The starting design is a 67-residue minibinder whose two helices lie against a mostly helical face of its target, an AraC family transcriptional regulator from Pseudomonadota.

Target sequence: MKTLKMLIVRSRDILKKDVLIKDILFYLNNNYREKITLEQLSKKFRASVSYICHEFTKEYRISPINYVIQRRMTEAKWSLTNTELSQAEISWRVGYENVDHFAKLFLRHVGCSPSDYRRQFKNCFAEQEILSEFPQPVSLAG

Starting design: LEGLSKEERDKVKKPMIRELLKIDEELDKEFKRLWKQGAGEPDIKRKQVAIMKAQHEIFGIISELIN

In silico complex, binder last:
């Protein structure tokens, strides 16, 4: 009785951890445009901030908050090169209320300002067709 | 992934997502290195455009994997 109960509890804990971490990634990927805090994640997933950060980073090699930043920056880069939206509008659309904060984060994470990024790459799709012969690795290195 | 149960597919997807995020981080570092090397130079710009395209595809694939 006790040995079987312990196995069931351990098995449920293992399965719950696996589902929980996948559920967090799914949530972040679908809600990155909204305000996200570790406290909100802790409340929603009923686990401590420390547990969530540790297990998510162990699984994906990136913190939950840094995943959100990377997802937002990827969207911002696309908008800078493919639209005429202002920096303020792009900032708002990717989840930042303060355009100056967005610009500082963009500079830190991308390595250049949003203005410099747009200026350099706005016409890149015409040049990309010329560059179509650029070599591309196909394998996912493991 | 074909012919696998949902649990078996999820087990395969996690290491794929982890590898894609590792590649994305490496691409970020290379973009920054290229910017410092010679932003605006045609060969540098060509490499940076390839990085931008790859990173966009990475997050598209991650979105498909997590459904």
């Amino acid at each position: 009785m006790k040995t079987l109960k312990m196995l069931i509890v351990r098995s449920r804990d293992i399965l719950k951890k696996d589902v929980l971490i996948k559920d967090i990634l799914f949530y972040l990927n679908n809600n990155y445009r909204e305000k996200i805090t570790l406290e909100q994640l802790s409340k929603k997933f009923r686990a401590s901030v420390s547990y969530i950060c540790h297990e998510f980073t162990k699984e994906y090699r990136i913190s939950p908050i840094n995943y959100v930043i990377q997802r937002r920056m990827t969207e911002a880069k696309w908008s800078l090169t493919n639209t005429e939206l202002s920096q303020a509008e792009i900032s708002w659309r990717v989840g930042y209320e303060n355009v100056d904060h967005f610009a500082k984060l963009f500079l830190r994470h991308v390595g250049c300002s949003p203005s410099d990024y747009r200026r350099q790459f706005k016409n890149c799709f015409a040049e990309q067709e010329i560059l179509s012969e650029f070599p591309q690795p196909v394998s996912l290195a493991g | 992934l074909e012919g696998l149960s949902k649990e078996e597919r999820d087990k395969v997807k996690k290491p794929m997502i982890r590898e894609l995020l590792k590649i994305d981080e490496e691409l970020d570092k290379e973009f920054k290195r290229l910017w410092k090397q010679g932003a605006g130079e045609p060969d540098i710009k060509r490499k940076q455009v390839a990085i931008m395209k790859a990173q966009h595809e990475i997050f598209g694939i991650i979105s498909e994997l997590i459904n």

With residues numbered along each chain, the binder's first helix runs from the target's K22 and E59, past Y67, to the region around V110 and F121. The second helix returns past the target's F121, W78 and T74 to finish near N29.

All structures and outcomes here are computed from models of the interface, and none is measured. Each variant makes one substitution in the best design so far and is compared with it.

## Variant 1

Problem. The binder's F31, in the first helix, rests against the target's V110, Y117 and F121. Would you expect F to Y at position 31 to loosen the binder's hold?

Solution. Yes, the predicted hold loosens, so the starting design stays. Y31 keeps V110 and F121 but loses Y117. Other contacts shift too, and the binder's D28 loses its salt bridge to the target's K77. The added hydroxyl probably fits poorly in this largely nonpolar patch.

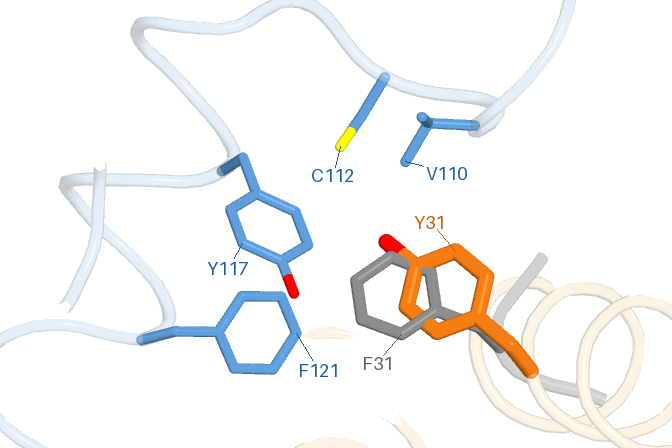
F to Y at position 31 beside the target's V110, C112, Y117 and F121, with the old side chain gray, the new one orange and target residues blue. In every panel, a dashed line is a polar contact in that particular model; a bond that most other predictions lack is treated as absent in the text.

## Variant 2

Problem. In the second helix, H56 lies against the target's W78. With H to L at position 56, would the binder hold on more firmly?

Solution. Yes, it is predicted to hold far more firmly, and this becomes the best design so far. L56 meets the same W78, so the gain probably comes from the character of the contact. Leucine can cover an aromatic ring without burying histidine's polar nitrogens, which need hydrogen-bond partners.

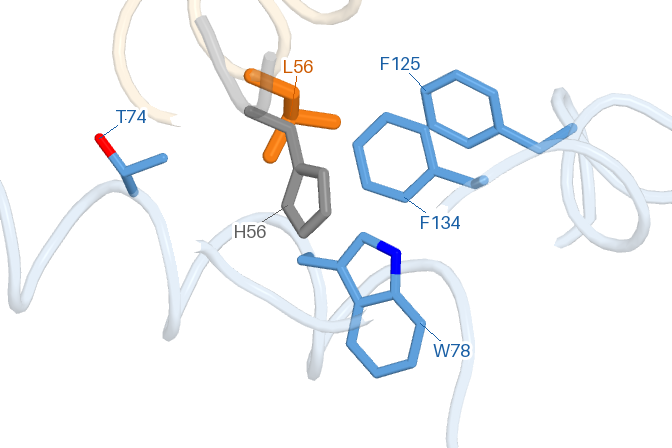
H to L at position 56, with the target's T74, W78, F125 and F134.

## Variant 3

Problem. A39, in the loop between the helices, only grazes the target's Q120. Briefly, what does A to Q at position 39 do to binding?

Solution. It has essentially no predicted effect, and A39 stays. Glutamine also just brushes Q120, so its amide seems to find no steady partner.

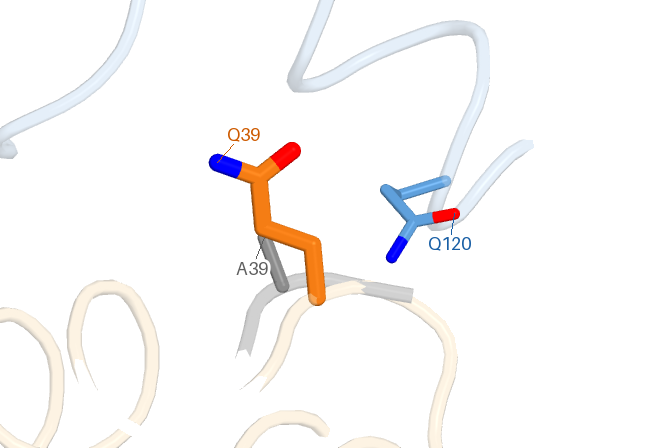
A to Q at position 39, with the target's Q120.

## Variant 4

Problem. S63, late in the second helix, hydrogen-bonds to the target's N29. Does S to L at position 63 improve the fit?

Solution. No, predicted binding worsens, and serine is kept. L63 touches the target's N29 and V138 but cannot make the hydrogen bond. The extra nonpolar contact apparently does not pay for putting a bulky, greasy group against a polar amide.

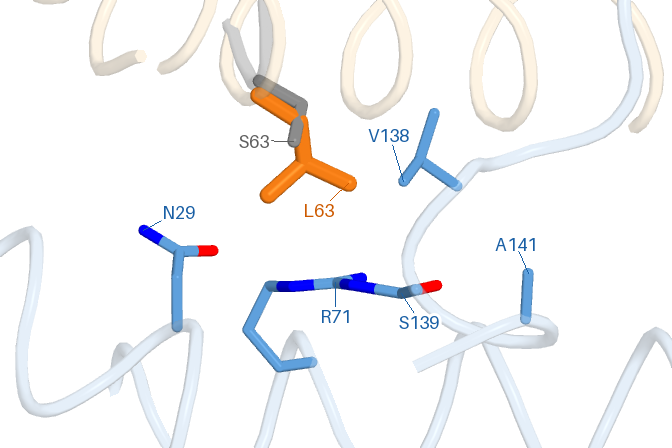
S to L at position 63, with the target's N29, R71, V138, S139 and A141.

## Variant 5

Problem. In the best design so far, K14 of the first helix forms a salt bridge with the target's D18, hydrogen-bonds to its backbone and touches E59. Is the effect of K to R at position 14 on affinity positive, negative or null?

Solution. The predicted effect is about null, so lysine remains. R14 loses the backbone hydrogen bond but keeps the salt bridge and the E59 contact, apparently serving just as well.

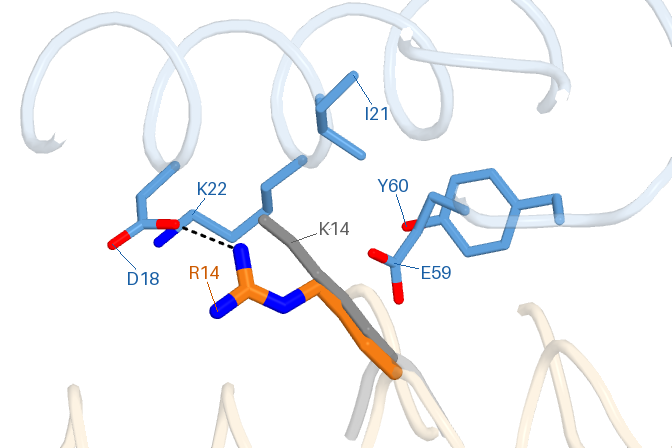
K to R at position 14, with the target's D18, I21, K22, E59 and Y60.

## Variant 6

Problem. K32, in the first helix, hydrogen-bonds to the backbone of the target's R108 and lies along H109, V110 and G111. Should K to E at position 32 loosen the hold?

Solution. Yes, the modelled hold is weaker, and K32 stays. E32 retains only the G111 contact. Glutamate is shorter and cannot donate a hydrogen bond to a backbone carbonyl, which likely explains the loss.

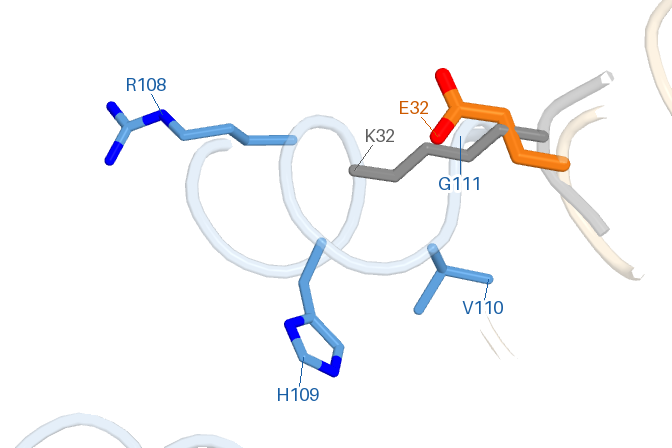
K to E at position 32, with the target's R108, H109, V110 and G111.

## Variant 7

Problem. F59, in the second helix, sits against the target's Y67, Q70, R71 and T74. Given F to W at position 59, would the binder grip more firmly?

Solution. Yes, the predicted grip is firmer, and this variant, carrying L56 and W59, becomes the best design so far. Tryptophan keeps the same neighbors and adds a hydrogen bond to T74. Its larger ring and NH group seem to suit this partly polar site. The gain comes even though the binder's D24 and D28 lose hydrogen bonds to the target's Q70, and the binder's Q55 loses its bond to K77.

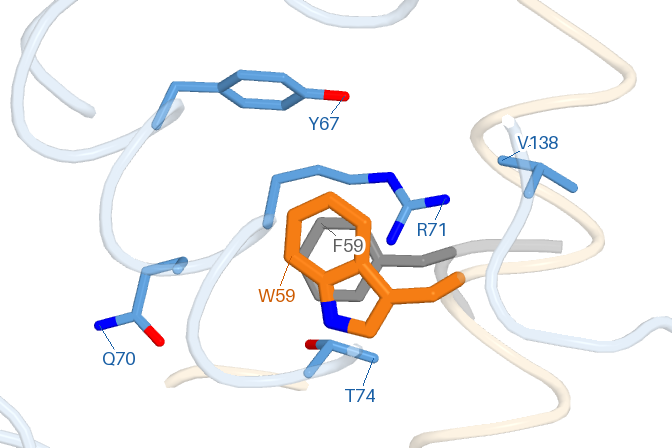
F to W at position 59, with the target's Y67, Q70, R71, T74 and V138.

## Variant 8

Problem. E57, in the second helix, makes only glancing contact with the target's F134. In short, how does E to A at position 57 affect binding?

Solution. Predicted binding hardly changes, and E57 is retained. Alanine skims F134 too, suggesting that the glutamate contributes little to the interface.

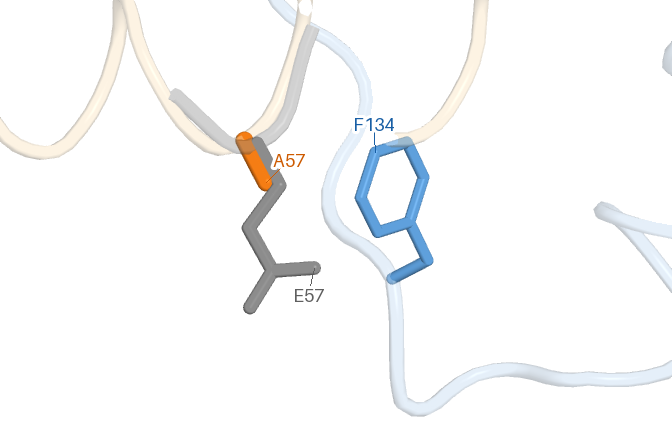
E to A at position 57, with the target's F134.

## Variant 9

Problem. The binder's K14 still pairs with the target's D18 and touches E59. Does K to H at position 14 make the surfaces more complementary?

Solution. No, computed binding is about the same, and K14 stays. Histidine gives up both contacts, instead meeting the target's K22 and Y60 and hydrogen-bonding to Y60. Together with the arginine result, this suggests that several polar arrangements serve equally here.

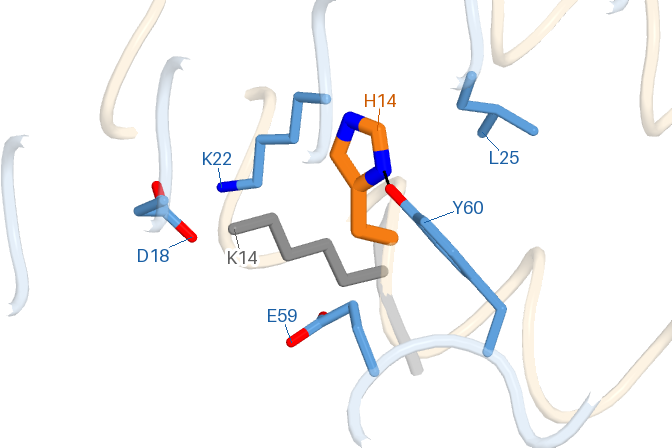
K to H at position 14, with the target's D18, K22, L25, E59 and Y60.

## Variant 10

Problem. D24, in the first helix, now only brushes the target's Q70. Does D to N at position 24 raise affinity, lower it or leave it alone?

Solution. Predicted affinity stays about level, so D24 remains. Asparagine is just as marginal a neighbor of Q70, and the charge seems unimportant. Elsewhere, the binder's K53 gains a hydrogen bond to the target's Q128, while S63 loses its bond to the target's N29.

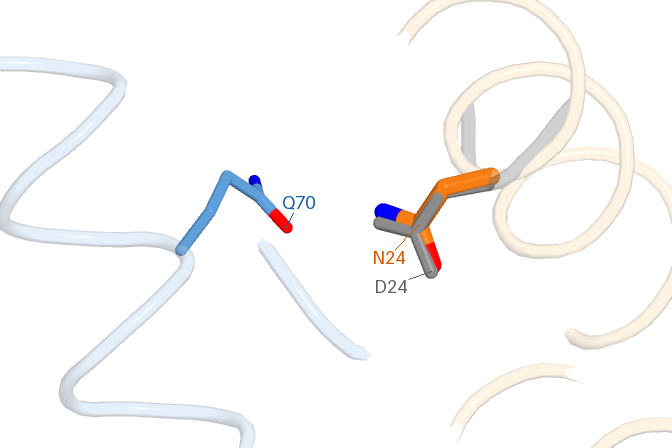
D to N at position 24, with the target's Q70.

## Variant 11

Problem. G40, in the binder's loop, lies just within reach of the target's Q120. Would you expect G to S at position 40 to weaken the hold?

Solution. No, the predicted hold is much the same, and glycine stays. Serine hardly engages Q120. The backbone of the binder's A39 does gain a hydrogen bond to it, but such a bond at the rim may be worth little more than one to water.

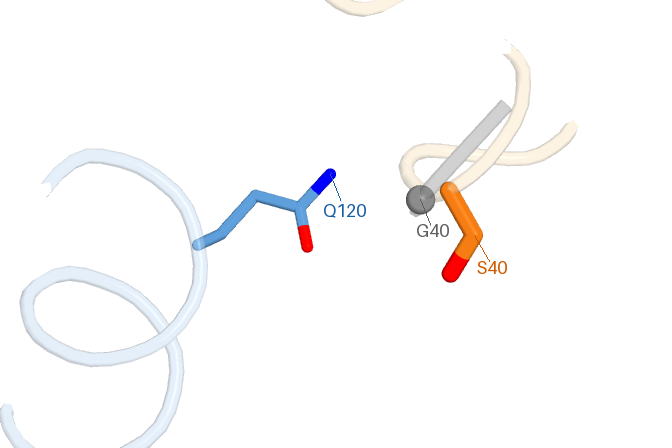
G to S at position 40, with the target's Q120.

## Variant 12

Problem. G60, in the second helix, has no consistent contact with the target. With G to F at position 60, would the binder attach more firmly?

Solution. No, it is predicted to attach about as firmly as before, and G60 is kept. The ring finds no lasting partner either, so its bulk presumably adds little buried surface.

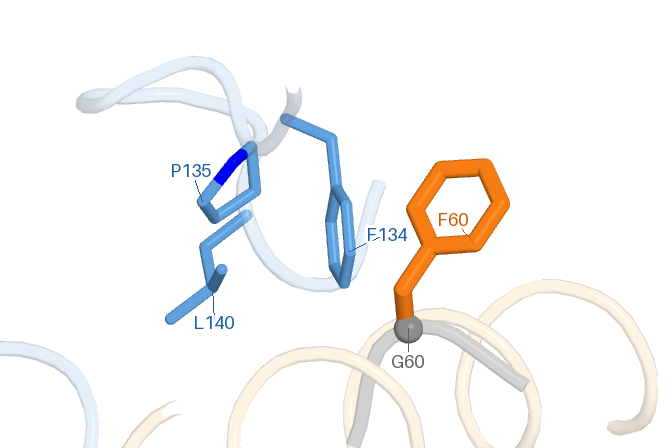
G to F at position 60, with the target's F134, P135 and L140.

## Variant 13

Problem. D28, in the first helix, forms a salt bridge with the target's K77. Briefly, what does D to R at position 28 mean for binding?

Solution. The models show little effect, and D28 stays. The salt bridge disappears, but R28 lies against the target's Q70 and hydrogen-bonds to it, while the binder's Q55 regains its bond to K77. These replacements may offset the charge reversal.

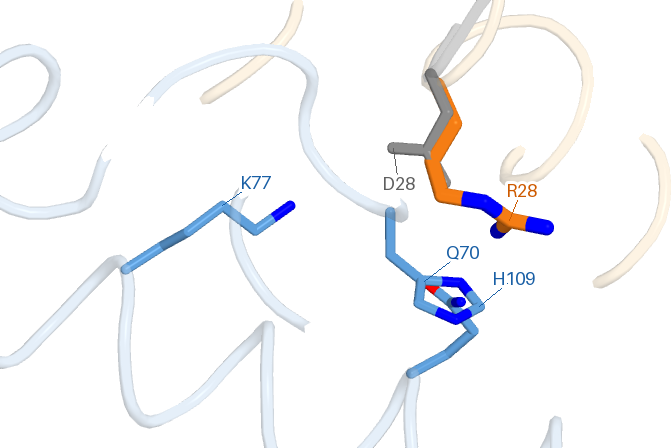
D to R at position 28, with the target's Q70, K77 and H109.

## Variant 14

Problem. K53, in the second helix, leans on the target's F125. Does K to R at position 53 improve complementarity?

Solution. No, predicted binding is essentially unchanged, so lysine remains. Arginine leans on F125 as well, and either long side chain can probably cover the ring while leaving its charge in water.

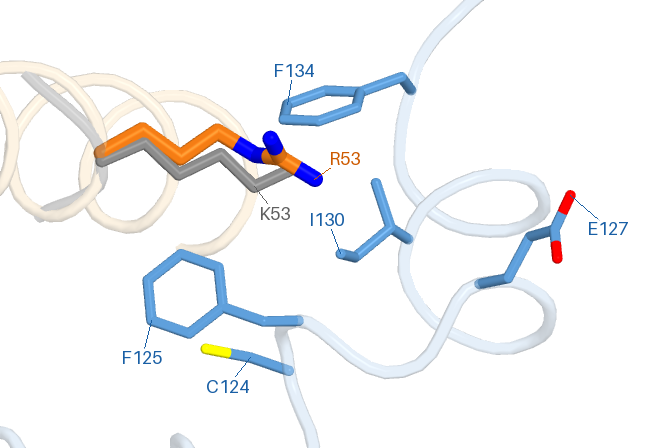
K to R at position 53, with the target's C124, F125, E127, I130 and F134.

## Variant 15

Problem. The binder's E57 skims the target's F134. Is the effect of E to D at position 57 positive, negative or null?

Solution. The computed effect is close to null, and E57 stays. The shorter aspartate has no stable target contact. As with alanine, there appears to be little to lose here.

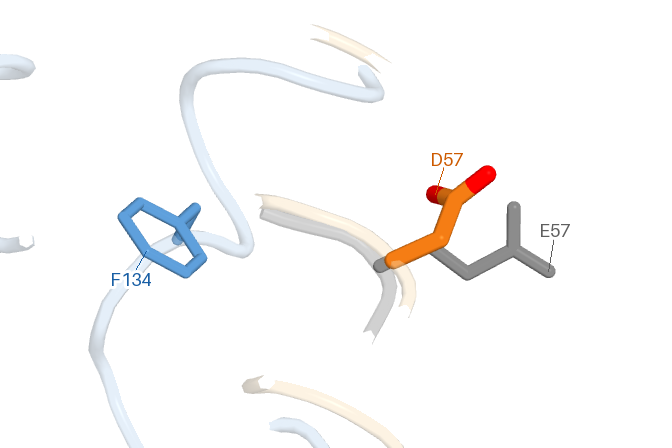
E to D at position 57, with the target's F134.

## Variant 16

Problem. D10, early in the first helix, rests against the target's K22. Would D to E at position 10 loosen the hold?

Solution. No, the expected hold is about the same, and D10 is kept. Glutamate preserves the charge but only grazes K22, suggesting that close contact at this edge matters little.

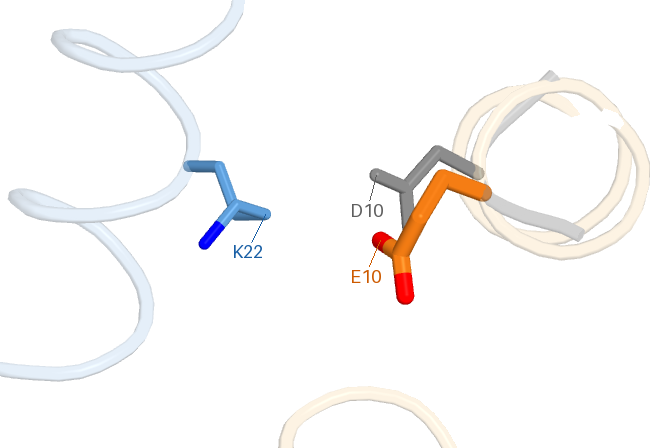
D to E at position 10, with the target's K22.

## Variant 17

Problem. M52, in the second helix, nestles against the target's Y117, F121 and F125. With G in its place, that is, M to G at position 52, would the binder hold more firmly?

Solution. No, the predicted hold is about as firm as before, and M52 stays. Glycine keeps only a faint touch on F125, and the binder's L56 loses contact with that ring. Meanwhile, the binder's F31, V49 and Q55 pick up the target's C112, F125 and K77, respectively. These shifts may compensate, but the contacts do not fully explain why losing methionine costs so little.

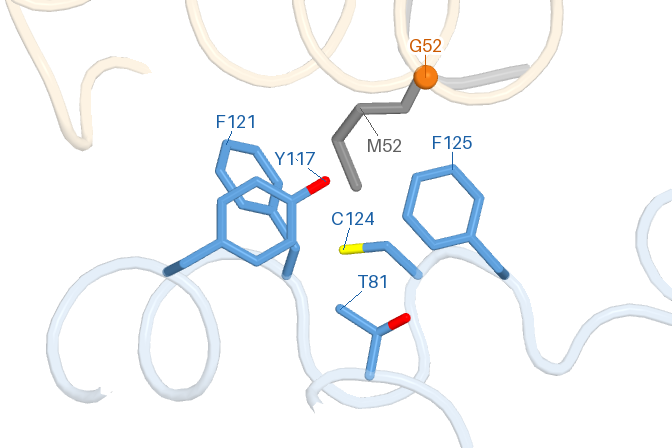
M to G at position 52, with the target's T81, Y117, F121, C124 and F125.

## What the target favors

The best design overall is variant 7, which combines H to L at position 56 with F to W at position 59. Its interface is modelled with confidence, and it is predicted to bind far better than the starting design.

Final design: LEGLSKEERDKVKKPMIRELLKIDEELDKEFKRLWKQGAGEPDIKRKQVAIMKAQLEIWGIISELIN

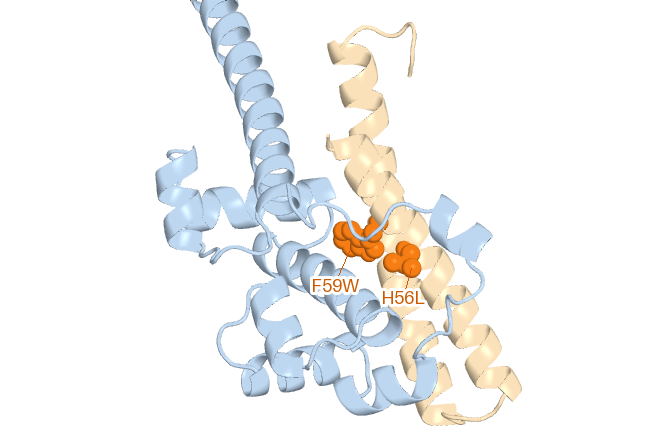
The whole final complex, with the target pale blue, the binder pale orange and the side chains that differ from the start as orange spheres.

The predictions favor a nonpolar side chain at binder position 56, where leucine meets the target's W78 and F125. At position 59 they favor a large aromatic that can also hydrogen-bond to the target's T74. They support keeping phenylalanine at 31 against the target's V110, Y117 and F121, lysine at 32 to reach the backbone of its R108, and a small polar residue at 63 beside its N29. The binder's I17, L21, W35, V49 and I66 add nonpolar contacts, and its R18 pairs with the target's E59, but these positions are untested.

The substitutions tried at binder positions 10, 14, 24, 28, 39, 40, 52, 53, 57 and 60 make little predicted difference, even where a salt bridge or a sizeable side chain is removed. What the predictions advise against is a ring hydroxyl at 31, a negative charge at 32, a polar histidine at 56 and a bulky nonpolar side chain at 63.